This study concerns a small helical binder modelled against a DUF523 domain-containing protein from an unclassified member of the Candidatus Bathyarchaeota. The structures were computed, and the effects on binding were likewise a prediction model's reasonable guesses; nothing was measured.

Target sequence: MIQDKRSRKIVVVAHCILNQNSRVLGIAYYPGMIKEIVDVLRKCEVGVVQMPCPELTYAGLLRGIQTKEQYDTPAFRRYCRQIASGIADQVQEYSRNGFKVLAVLGVDGSPTCGVDETSPGILIEELQSKLKERKVAVPMKGVRHKYASQDAAWLEKILA
Starting binder sequence: NREEELRRMLEQFAANIARDIAFFRELVARHRSLRPEAERFLRRLERLQRRFNRAYRQGDYERAIEYYLREQRYFLSSYREVRRRIRRQQ

The predicted pose of the binder on its target:
């Protein structure tokens, strides 16, 4: 219909996929981006919606590693809910206009951004709830730092 | 100022340790099924706190950081497995 160069393909990503500087000190696996994932996003010509890192902005750069249970206070969950609501609004707008939101990429094992069938991270739980309210379904995957090439291959299949 | 930045970091690490100790003390008190794992982590955190604070008071900032980061890495690897076990039981 409208003729321009846009791909109409979007992927939502956790902040640390684009910026490993946000990770707890001592556990960054990359100097900046998770290059294998970002290379696929660029190759497949998708647009990126970035989820702000709730751990960085709420707990700070010098935070320690904490469990999901430690983070799961009413205040922190409310903070994640606010972020999730904004992301869900963007996803809904793209979706209702026929654009494809092809995936949400979290980070495996993260208490906030982890994607796990039984105990998703707090931000992911809130995002799942907000997307369900809006009747939008989007596949989700937790990126594994040690297996980033394998996850990139999976992602490329999804984005094709 | 490098020394001031380092002291700020070490003060935050000390606060992180104290916060974690308080959390696991409460967990031990409230959750019988999680008590053995929580007690293990609590004992390690209390040991870390003593070693960290001693090194920090002695001005051995490098050793204090080493103790802290080593325990963070241990906690990361060990607690992920405990979390998976807890989730499977629920």

The starting binder, 90 residues long, was modelled with its first and third helices against the target and its second helix behind them. On helix 1, the binder's Met9 and Gln12 lay against the target's Leu62, and Asn16 hydrogen-bonded to that leucine's backbone. Further along, the binder's Asp20 hydrogen-bonded to the target's Gln70, and Phe23 covered the target's Glu69 and Gln70. On helix 3, the binder's Gln72, Phe75 and Leu76 gathered around the target's Ile65, with Leu76 also reaching Ile27. Binder Tyr79 rested on the target's Thr67, and Arg87 on Ser119. The surface was thus mixed: exposed loop leucines and isoleucines, open backbone groups, and a short helical stretch carrying Glu69 and Gln70. This starting design was the first parent.

The binder was first altered by R63A, on helix 3. Its predicted grip on the target was thereby kept as it was, and the parent stayed. Neither the arginine nor the alanine had a steady target contact. The binder's Leu69 did gain contact with the target's Leu25, but without a predicted benefit. Trimming a side chain that does not reach the target would be expected to matter little.

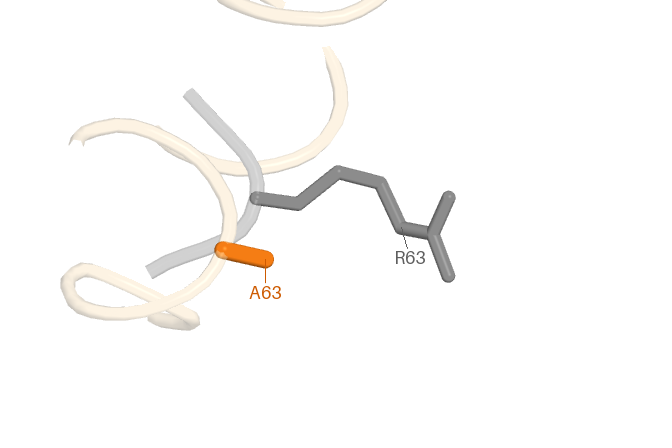
Close-up of R63A, old side chain gray and new one orange, with no target residue near enough to be drawn. These views use one predicted model apiece and draw its polar contacts as dashes; only those that persist from model to model count as bonds in the text.

Y79M in the binder, when compared with the parent, produced equivalent predicted binding, and the parent was retained. On helix 3, Tyr79 had rested on the target's Thr67; Met79 touched both Thr67 and Ile65. The binder's Arg87 also gained a hydrogen bond to the target's Ser119. A likely reading is that methionine, also large and largely nonpolar, covered this spot about as well as the aromatic ring.

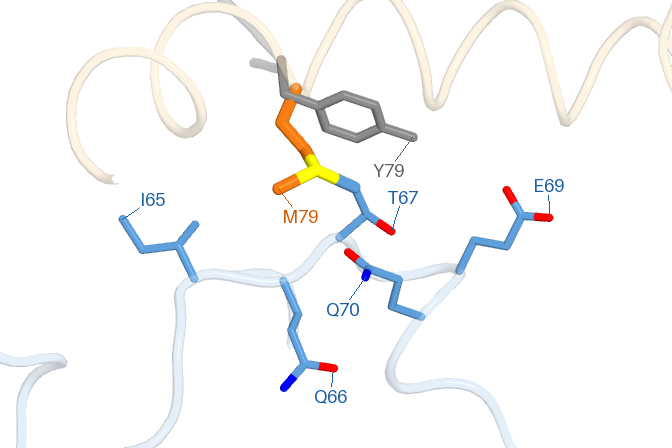
Close-up of Y79M with the target's Ile65, Gln66, Thr67, Glu69 and Gln70.

The next design paired R73I + R87V, both on helix 3. Think of the pair as a neutral change for predicted binding; it was not carried forward. Arg73 had only grazed the target's Gly26, and Ile73 made no steady contact. Val87 still touched the target's Ser119, as Arg87 had, while the binder's Arg80 gained a salt bridge with the target's Glu117. Little was lost at either site, which may be why little changed.

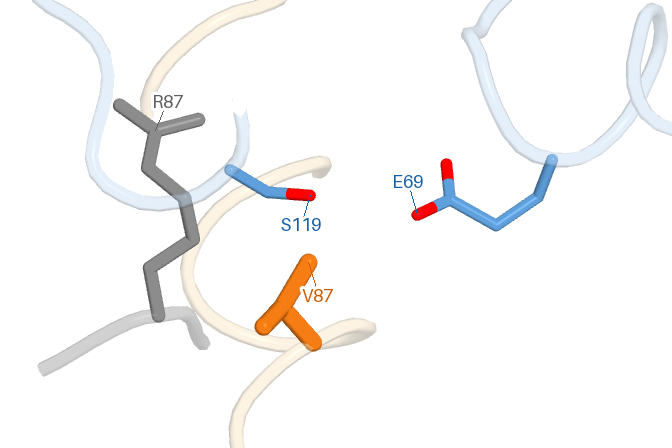
Close-up of R87V with the target's Glu69 and Ser119.

Predicted binding to the target after D20F was greatly reduced, tentatively, so the parent stayed. Asp20, on helix 1, had hydrogen-bonded to the target's Gln70. With phenylalanine there, the model could not settle on a reliable placement of the binder, so no new contacts can be read. Phenylalanine is bulky and its side chain cannot form that hydrogen bond, a plausible reason for the loss.

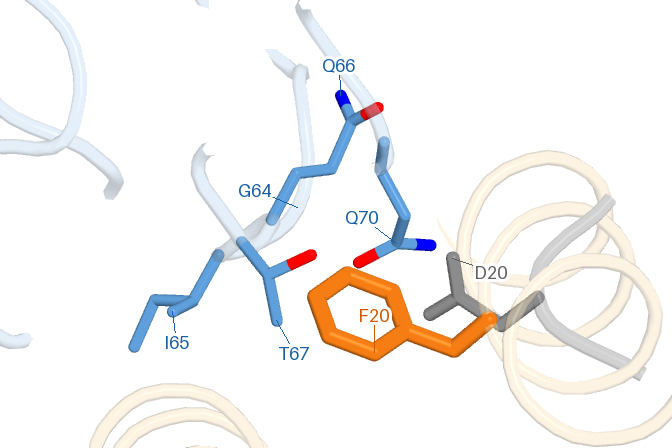
Close-up of D20F with the target's Gly64, Ile65, Gln66, Thr67 and Gln70.

F41A, on helix 2, appeared to improve predicted binding to the target, and it became the new parent. Neither side chain touched the target. Elsewhere, the binder's Asn16 gained contact with the target's Gly64, Leu69 with Leu25, and Gln72 with Gly26, while Asp20 lost its hydrogen bond to Gln70 and Phe75 its contact with Ile65. The smaller side chain may have let the helices settle differently, but the contacts do not prove it.

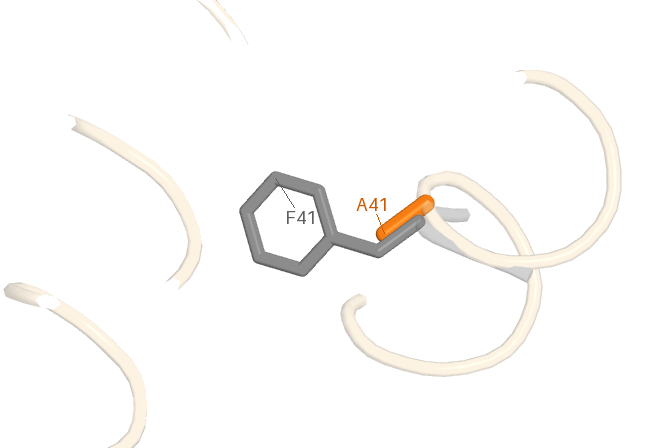
Close-up of F41A, with no target residue near enough to be drawn.

Mutation: A15R + E66A; predicted binding call: weakened relative to the parent, which was kept. Position 15 is on helix 1 and position 66 on helix 3, and neither residue touched the target before or after. The one recorded loss was a hydrogen bond from the binder's Arg83 to the target's Ser119. Both changes made the binder more positively charged, but the contacts do not show whether that mattered, or which mutation did the harm.

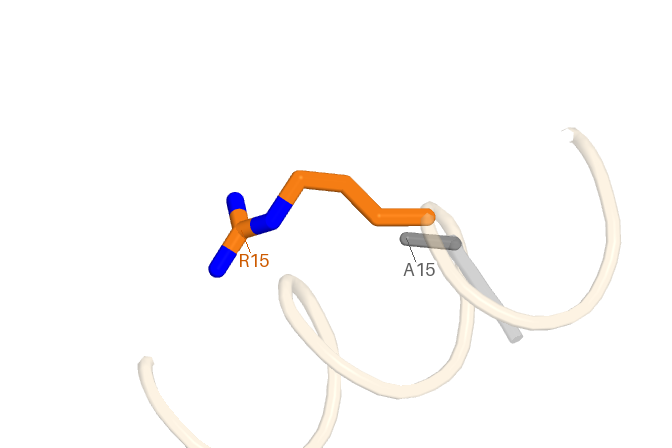
Close-up of A15R, with no target residue near enough to be drawn.

The binder was then altered by R80Y, on helix 3. Its predicted grip on the target was thereby loosened, and the mutation was dropped. Arg80 had lain against the target's Gly109, close to the like-charged Arg23. Tyr80 instead hydrogen-bonded to the backbone of Gly109, and the binder's Asp20 regained its bond to Gln70. Against this, Asn16 lost contact with the target's Gly64, Gln72 with Gly26, and Arg73 with Ile27. These scattered losses may have outweighed the local gain.

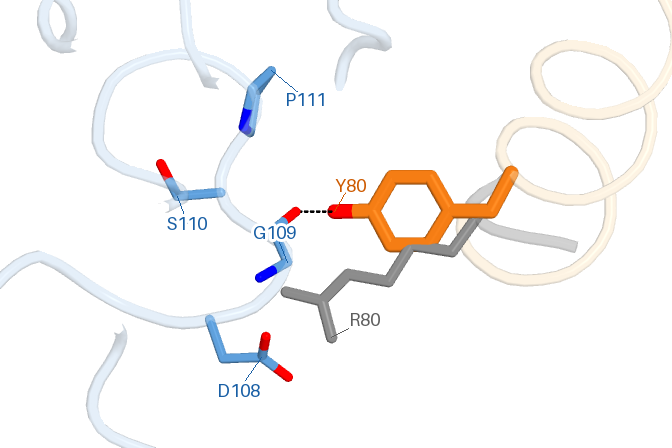
Close-up of R80Y with the target's Asp108, Gly109, Ser110 and Pro111.

R80F in the binder, when compared with the parent, produced looser predicted binding, and the parent remained. Phe80 made no steady target contact, giving up the arginine's place against Gly109. The binder's Asp20 again regained its bond to the target's Gln70, but Gln72 lost Gly26, and Arg73 lost both Ile27 and a hydrogen bond to the backbone of Ala28. Removing the arginine's charge from beside the target's Arg23 evidently did not suffice to help.

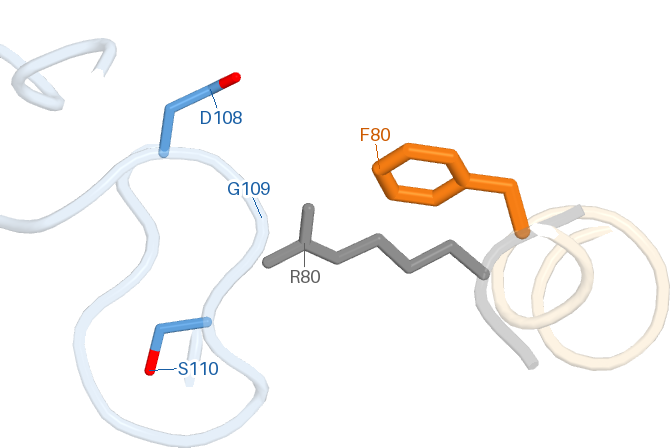
Close-up of R80F with the target's Asp108, Gly109 and Ser110.

The following design carried A55N + R83K, on helices 2 and 3. Think of the pair as a large downgrade to predicted binding; neither mutation was kept. Position 55 never touched the target. Arg83, however, had lain along the target's Thr67, Lys68 and Glu69, with a salt bridge to Glu69 and a hydrogen bond to Ser119, whereas Lys83 only grazed Gly109. Lysine keeps the positive charge but has a different head group, which may not have held the same set of partners. The share owed to A55N is unknown.

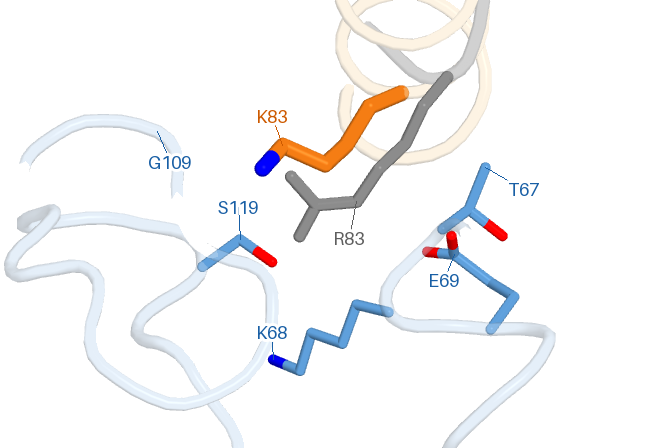
Close-up of R83K with the target's Thr67, Lys68, Glu69, Gly109 and Ser119.

Predicted binding to the target after R19K + F23L, both on helix 1, was reduced, tentatively, and the parent was kept. Arg19 had lain against the target's Gln66, and Lys19 hydrogen-bonded to it. Phe23 had covered Thr67 and Gln70, while the smaller Leu23 reached only Gln70. The binder also shifted, and its Leu69, Gln72 and Arg73 lost their contacts with Leu25, Gly26 and Ile27. Lost aromatic surface at position 23 is a possible cause, though the two mutations were not separated.

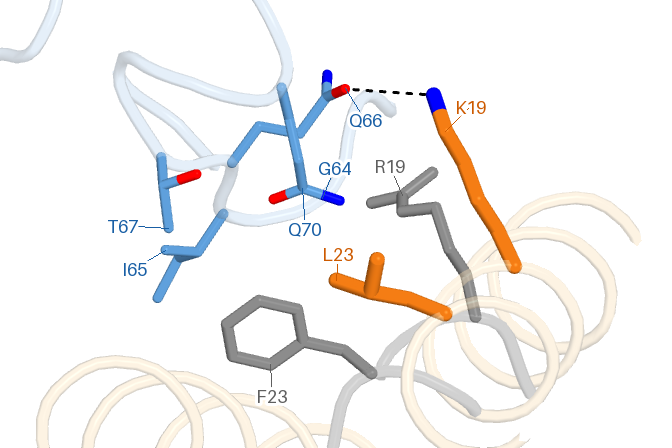
Close-up of R19K + F23L with the target's Gly64, Ile65, Gln66, Thr67 and Gln70.

D20Q, on helix 1, appeared to have no effect on predicted binding to the target, and the parent stayed. Asp20 had only brushed the target's Ile65 in this parent; Gln20 hydrogen-bonded to that residue's backbone. The binder shifted, with Gln72 also bonding to the backbone of Ile65 and Phe75 touching its side, but Arg19 lost Gln66, Leu69 lost Leu25, and Gln72 lost Gly26. The gains and losses plausibly cancelled.

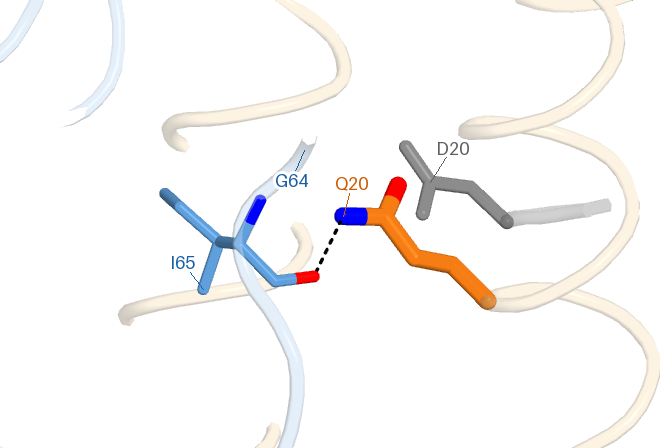
Close-up of D20Q with the target's Gly64 and Ile65.

Mutation: R19F + L69M; predicted binding call: greatly weakened relative to the parent, which was retained. On helix 1, Phe19 touched the target's Gln66 and Gln70, where Arg19 had touched Gln66 alone. On helix 3, Met69 kept the leucine's contact with Leu25. Yet Gln72 lost Gly26, and Arg73 lost Ile27 and the backbone of Ala28. Phenylalanine brings neither charge nor hydrogen bonding to a polar neighborhood, which may have contributed, but the contacts do not account for so large a drop.

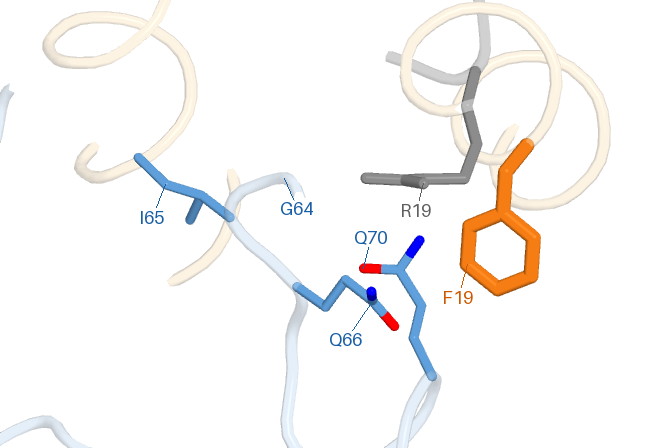
Close-up of R19F with the target's Gly64, Ile65, Gln66 and Gln70.

The binder was next altered by R73F + R85E, both on helix 3. Its predicted grip on the target was thereby tightened, and both mutations passed into the new parent. Arg73 had touched the target's Ile27 and Tyr29 and hydrogen-bonded to the backbone of Ala28. Phe73 kept the first two contacts and gave up the bond. An aromatic ring suits a nonpolar and aromatic pair of neighbors, a reasonable explanation, but position 85 changed too, without touching the target, and its share is unknown.

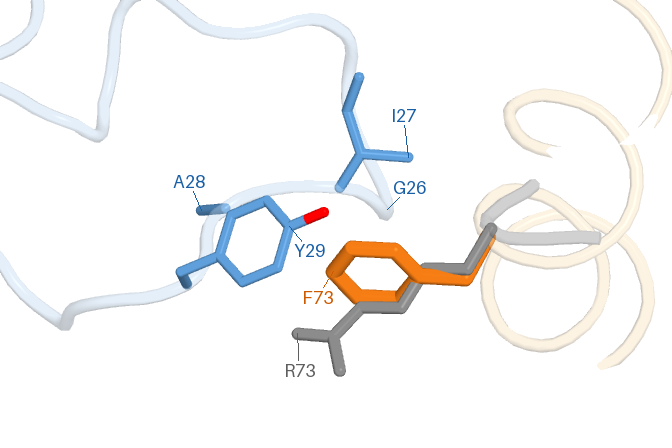
Close-up of R73F with the target's Gly26, Ile27, Ala28 and Tyr29.

Q72L + R80M in the binder, when compared with the parent, produced much looser predicted binding, and the parent was kept. Both positions are on helix 3. Leu72 touched the target's Val24, Gly26 and Ile65, more than Gln72 had, but Met80 lost Gly109. The binder's Leu69, Phe73 and Leu76 also lost Leu25, Tyr29 and Ile27 respectively. Extra nonpolar contact at position 72 evidently did not compensate, and the two mutations cannot be told apart.

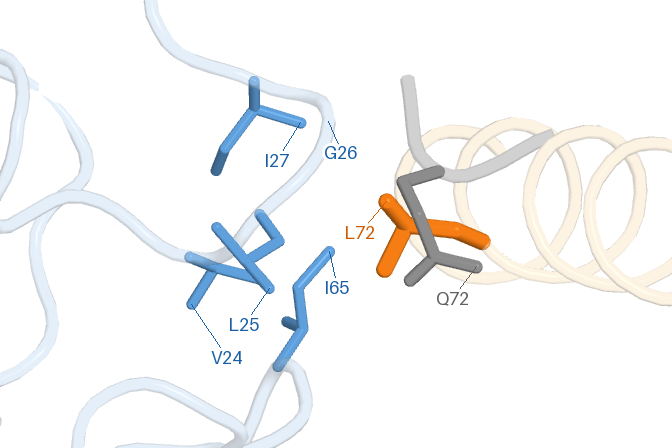
Close-up of Q72L with the target's Val24, Leu25, Gly26, Ile27 and Ile65.

The next design carried L76Y, on helix 3. Think of it as a downgrade to predicted binding; the leucine was kept. Leu76 had sat against both Ile27 and Ile65 of the target, and Tyr76 kept only Ile65. The binder shifted, gaining hydrogen bonds from Gln72 to the backbone of Ile65 and from Tyr79 to Glu69, but losing contacts to Leu25, Gly26 and Tyr29. The larger, more polar tyrosine probably fitted less well between two isoleucines.

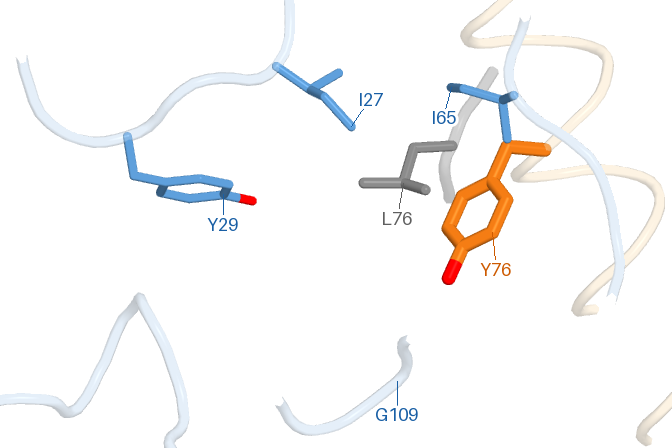
Close-up of L76Y with the target's Ile27, Tyr29, Ile65 and Gly109.

Predicted binding to the target after D20N, on helix 1, was improved, tentatively, and the mutation was carried into a new parent. Where Asp20 had only brushed Ile65, Asn20 hydrogen-bonded both to that residue's backbone and to the side chain of Gln70. As the binder shifted, Phe23 gained Glu69 and Gln72 gained Ile65 and its backbone, while Leu69, Gln72 and Phe73 lost Leu25, Gly26 and Tyr29. A neutral amide, shorter than glutamine's, seems to have suited both polar partners.

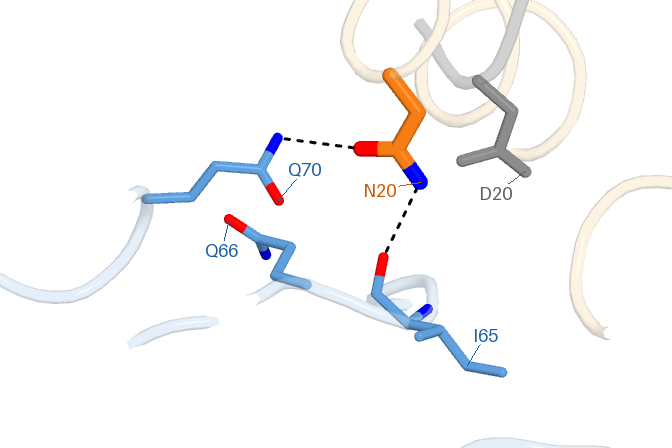
Close-up of D20N with the target's Ile65, Gln66 and Gln70.

Y56F, on helix 2, appeared to have no effect on predicted binding to the target, and the parent stayed. Neither ring touched the target, and no other contact changed. Removing one hydroxyl away from the interface would be expected to do little.

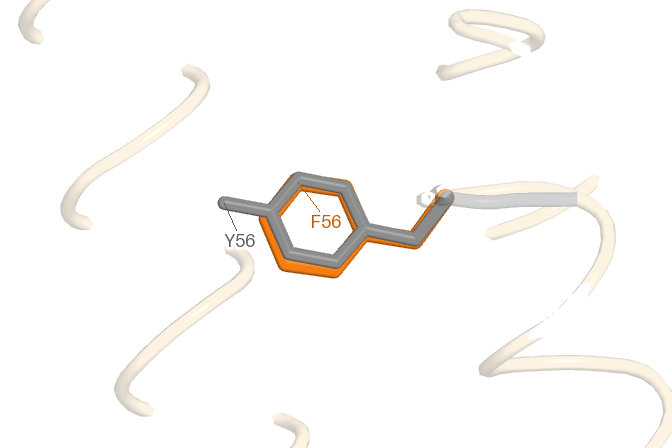
Close-up of Y56F, with no target residue near enough to be drawn.

Mutation: R83K, this time alone; predicted binding call: unchanged relative to the parent, which was kept. In this parent, Arg83 on helix 3 no longer had a steady target contact, and Lys83 merely skimmed the target's Glu69. With no established contact to lose, the exchange plausibly cost nothing.

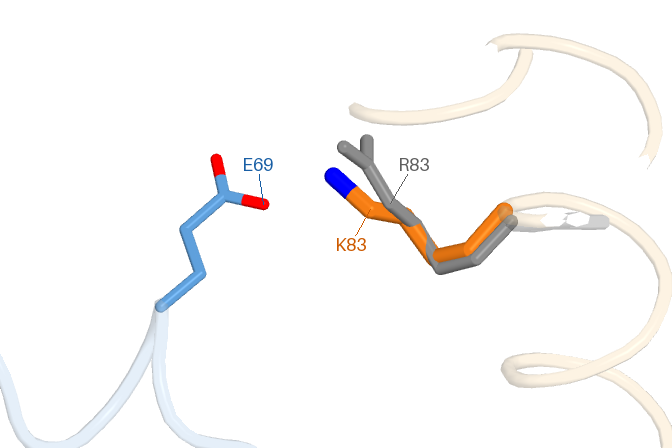
Close-up of R83K with the target's Glu69.

The best design was therefore the one carrying F41A, R73F + R85E and D20N, and it was predicted to bind far better than the starting design.

Final binder sequence: NREEELRRMLEQFAANIARNIAFFRELVARHRSLRPEAERALRRLERLQRRFNRAYRQGDYERAIEYYLREQFYFLSSYREVRREIRRQQ

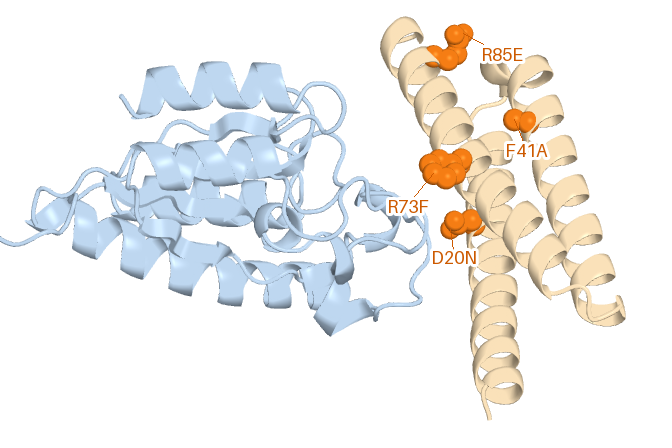
The whole final complex, target pale blue and binder pale orange, with the side chains that differ from the start shown as orange spheres.

What this target wants, as far as the predictions go, is a two-helix face that pairs nonpolar cover with well-placed polar groups. On helix 1 of the final model, Met9 and Gln12 sat on the target's Leu62, Phe13 on Leu25, and Asn16 bonded to the backbone of Leu62; these positions were never varied, so their needs remain untested. At position 20 the predictions favor a small neutral amide: asparagine reached both Ile65's backbone and Gln70, glutamine merely matched aspartate, and phenylalanine fared far worse. Arginine is the safer choice at 19, where it met Ile65's backbone and Gln66, and phenylalanine at 23, over Glu69 and Gln70, although their replacements were tested only in pairs. Arg30, also untested, formed a salt bridge with Glu69.

On helix 3, the predictions favor leucine over tyrosine at 76, against Ile65, and support an aromatic at 73, near Ile27, with the doubt left by its partner R85E. Phe75 and Tyr79 covered Thr67, and methionine served equally well at 79 in the starting design. Gln72 both touched Ile65 and bonded to its backbone; leucine there looked unfavorable, though only alongside R80M. Arginine at 80 is best left alone, since every replacement tried did worse, for reasons the contacts do not settle. Position 83 depends on context: lysine was harmless once the arginine had no steady contact. Away from the interface, alanine at 41 was favored, a reminder that a residue can matter without touching the target. Above all, the predictions advise against bulky nonpolar groups where the target offers hydrogen bonds, and against judging a mutation by its number of contacts alone.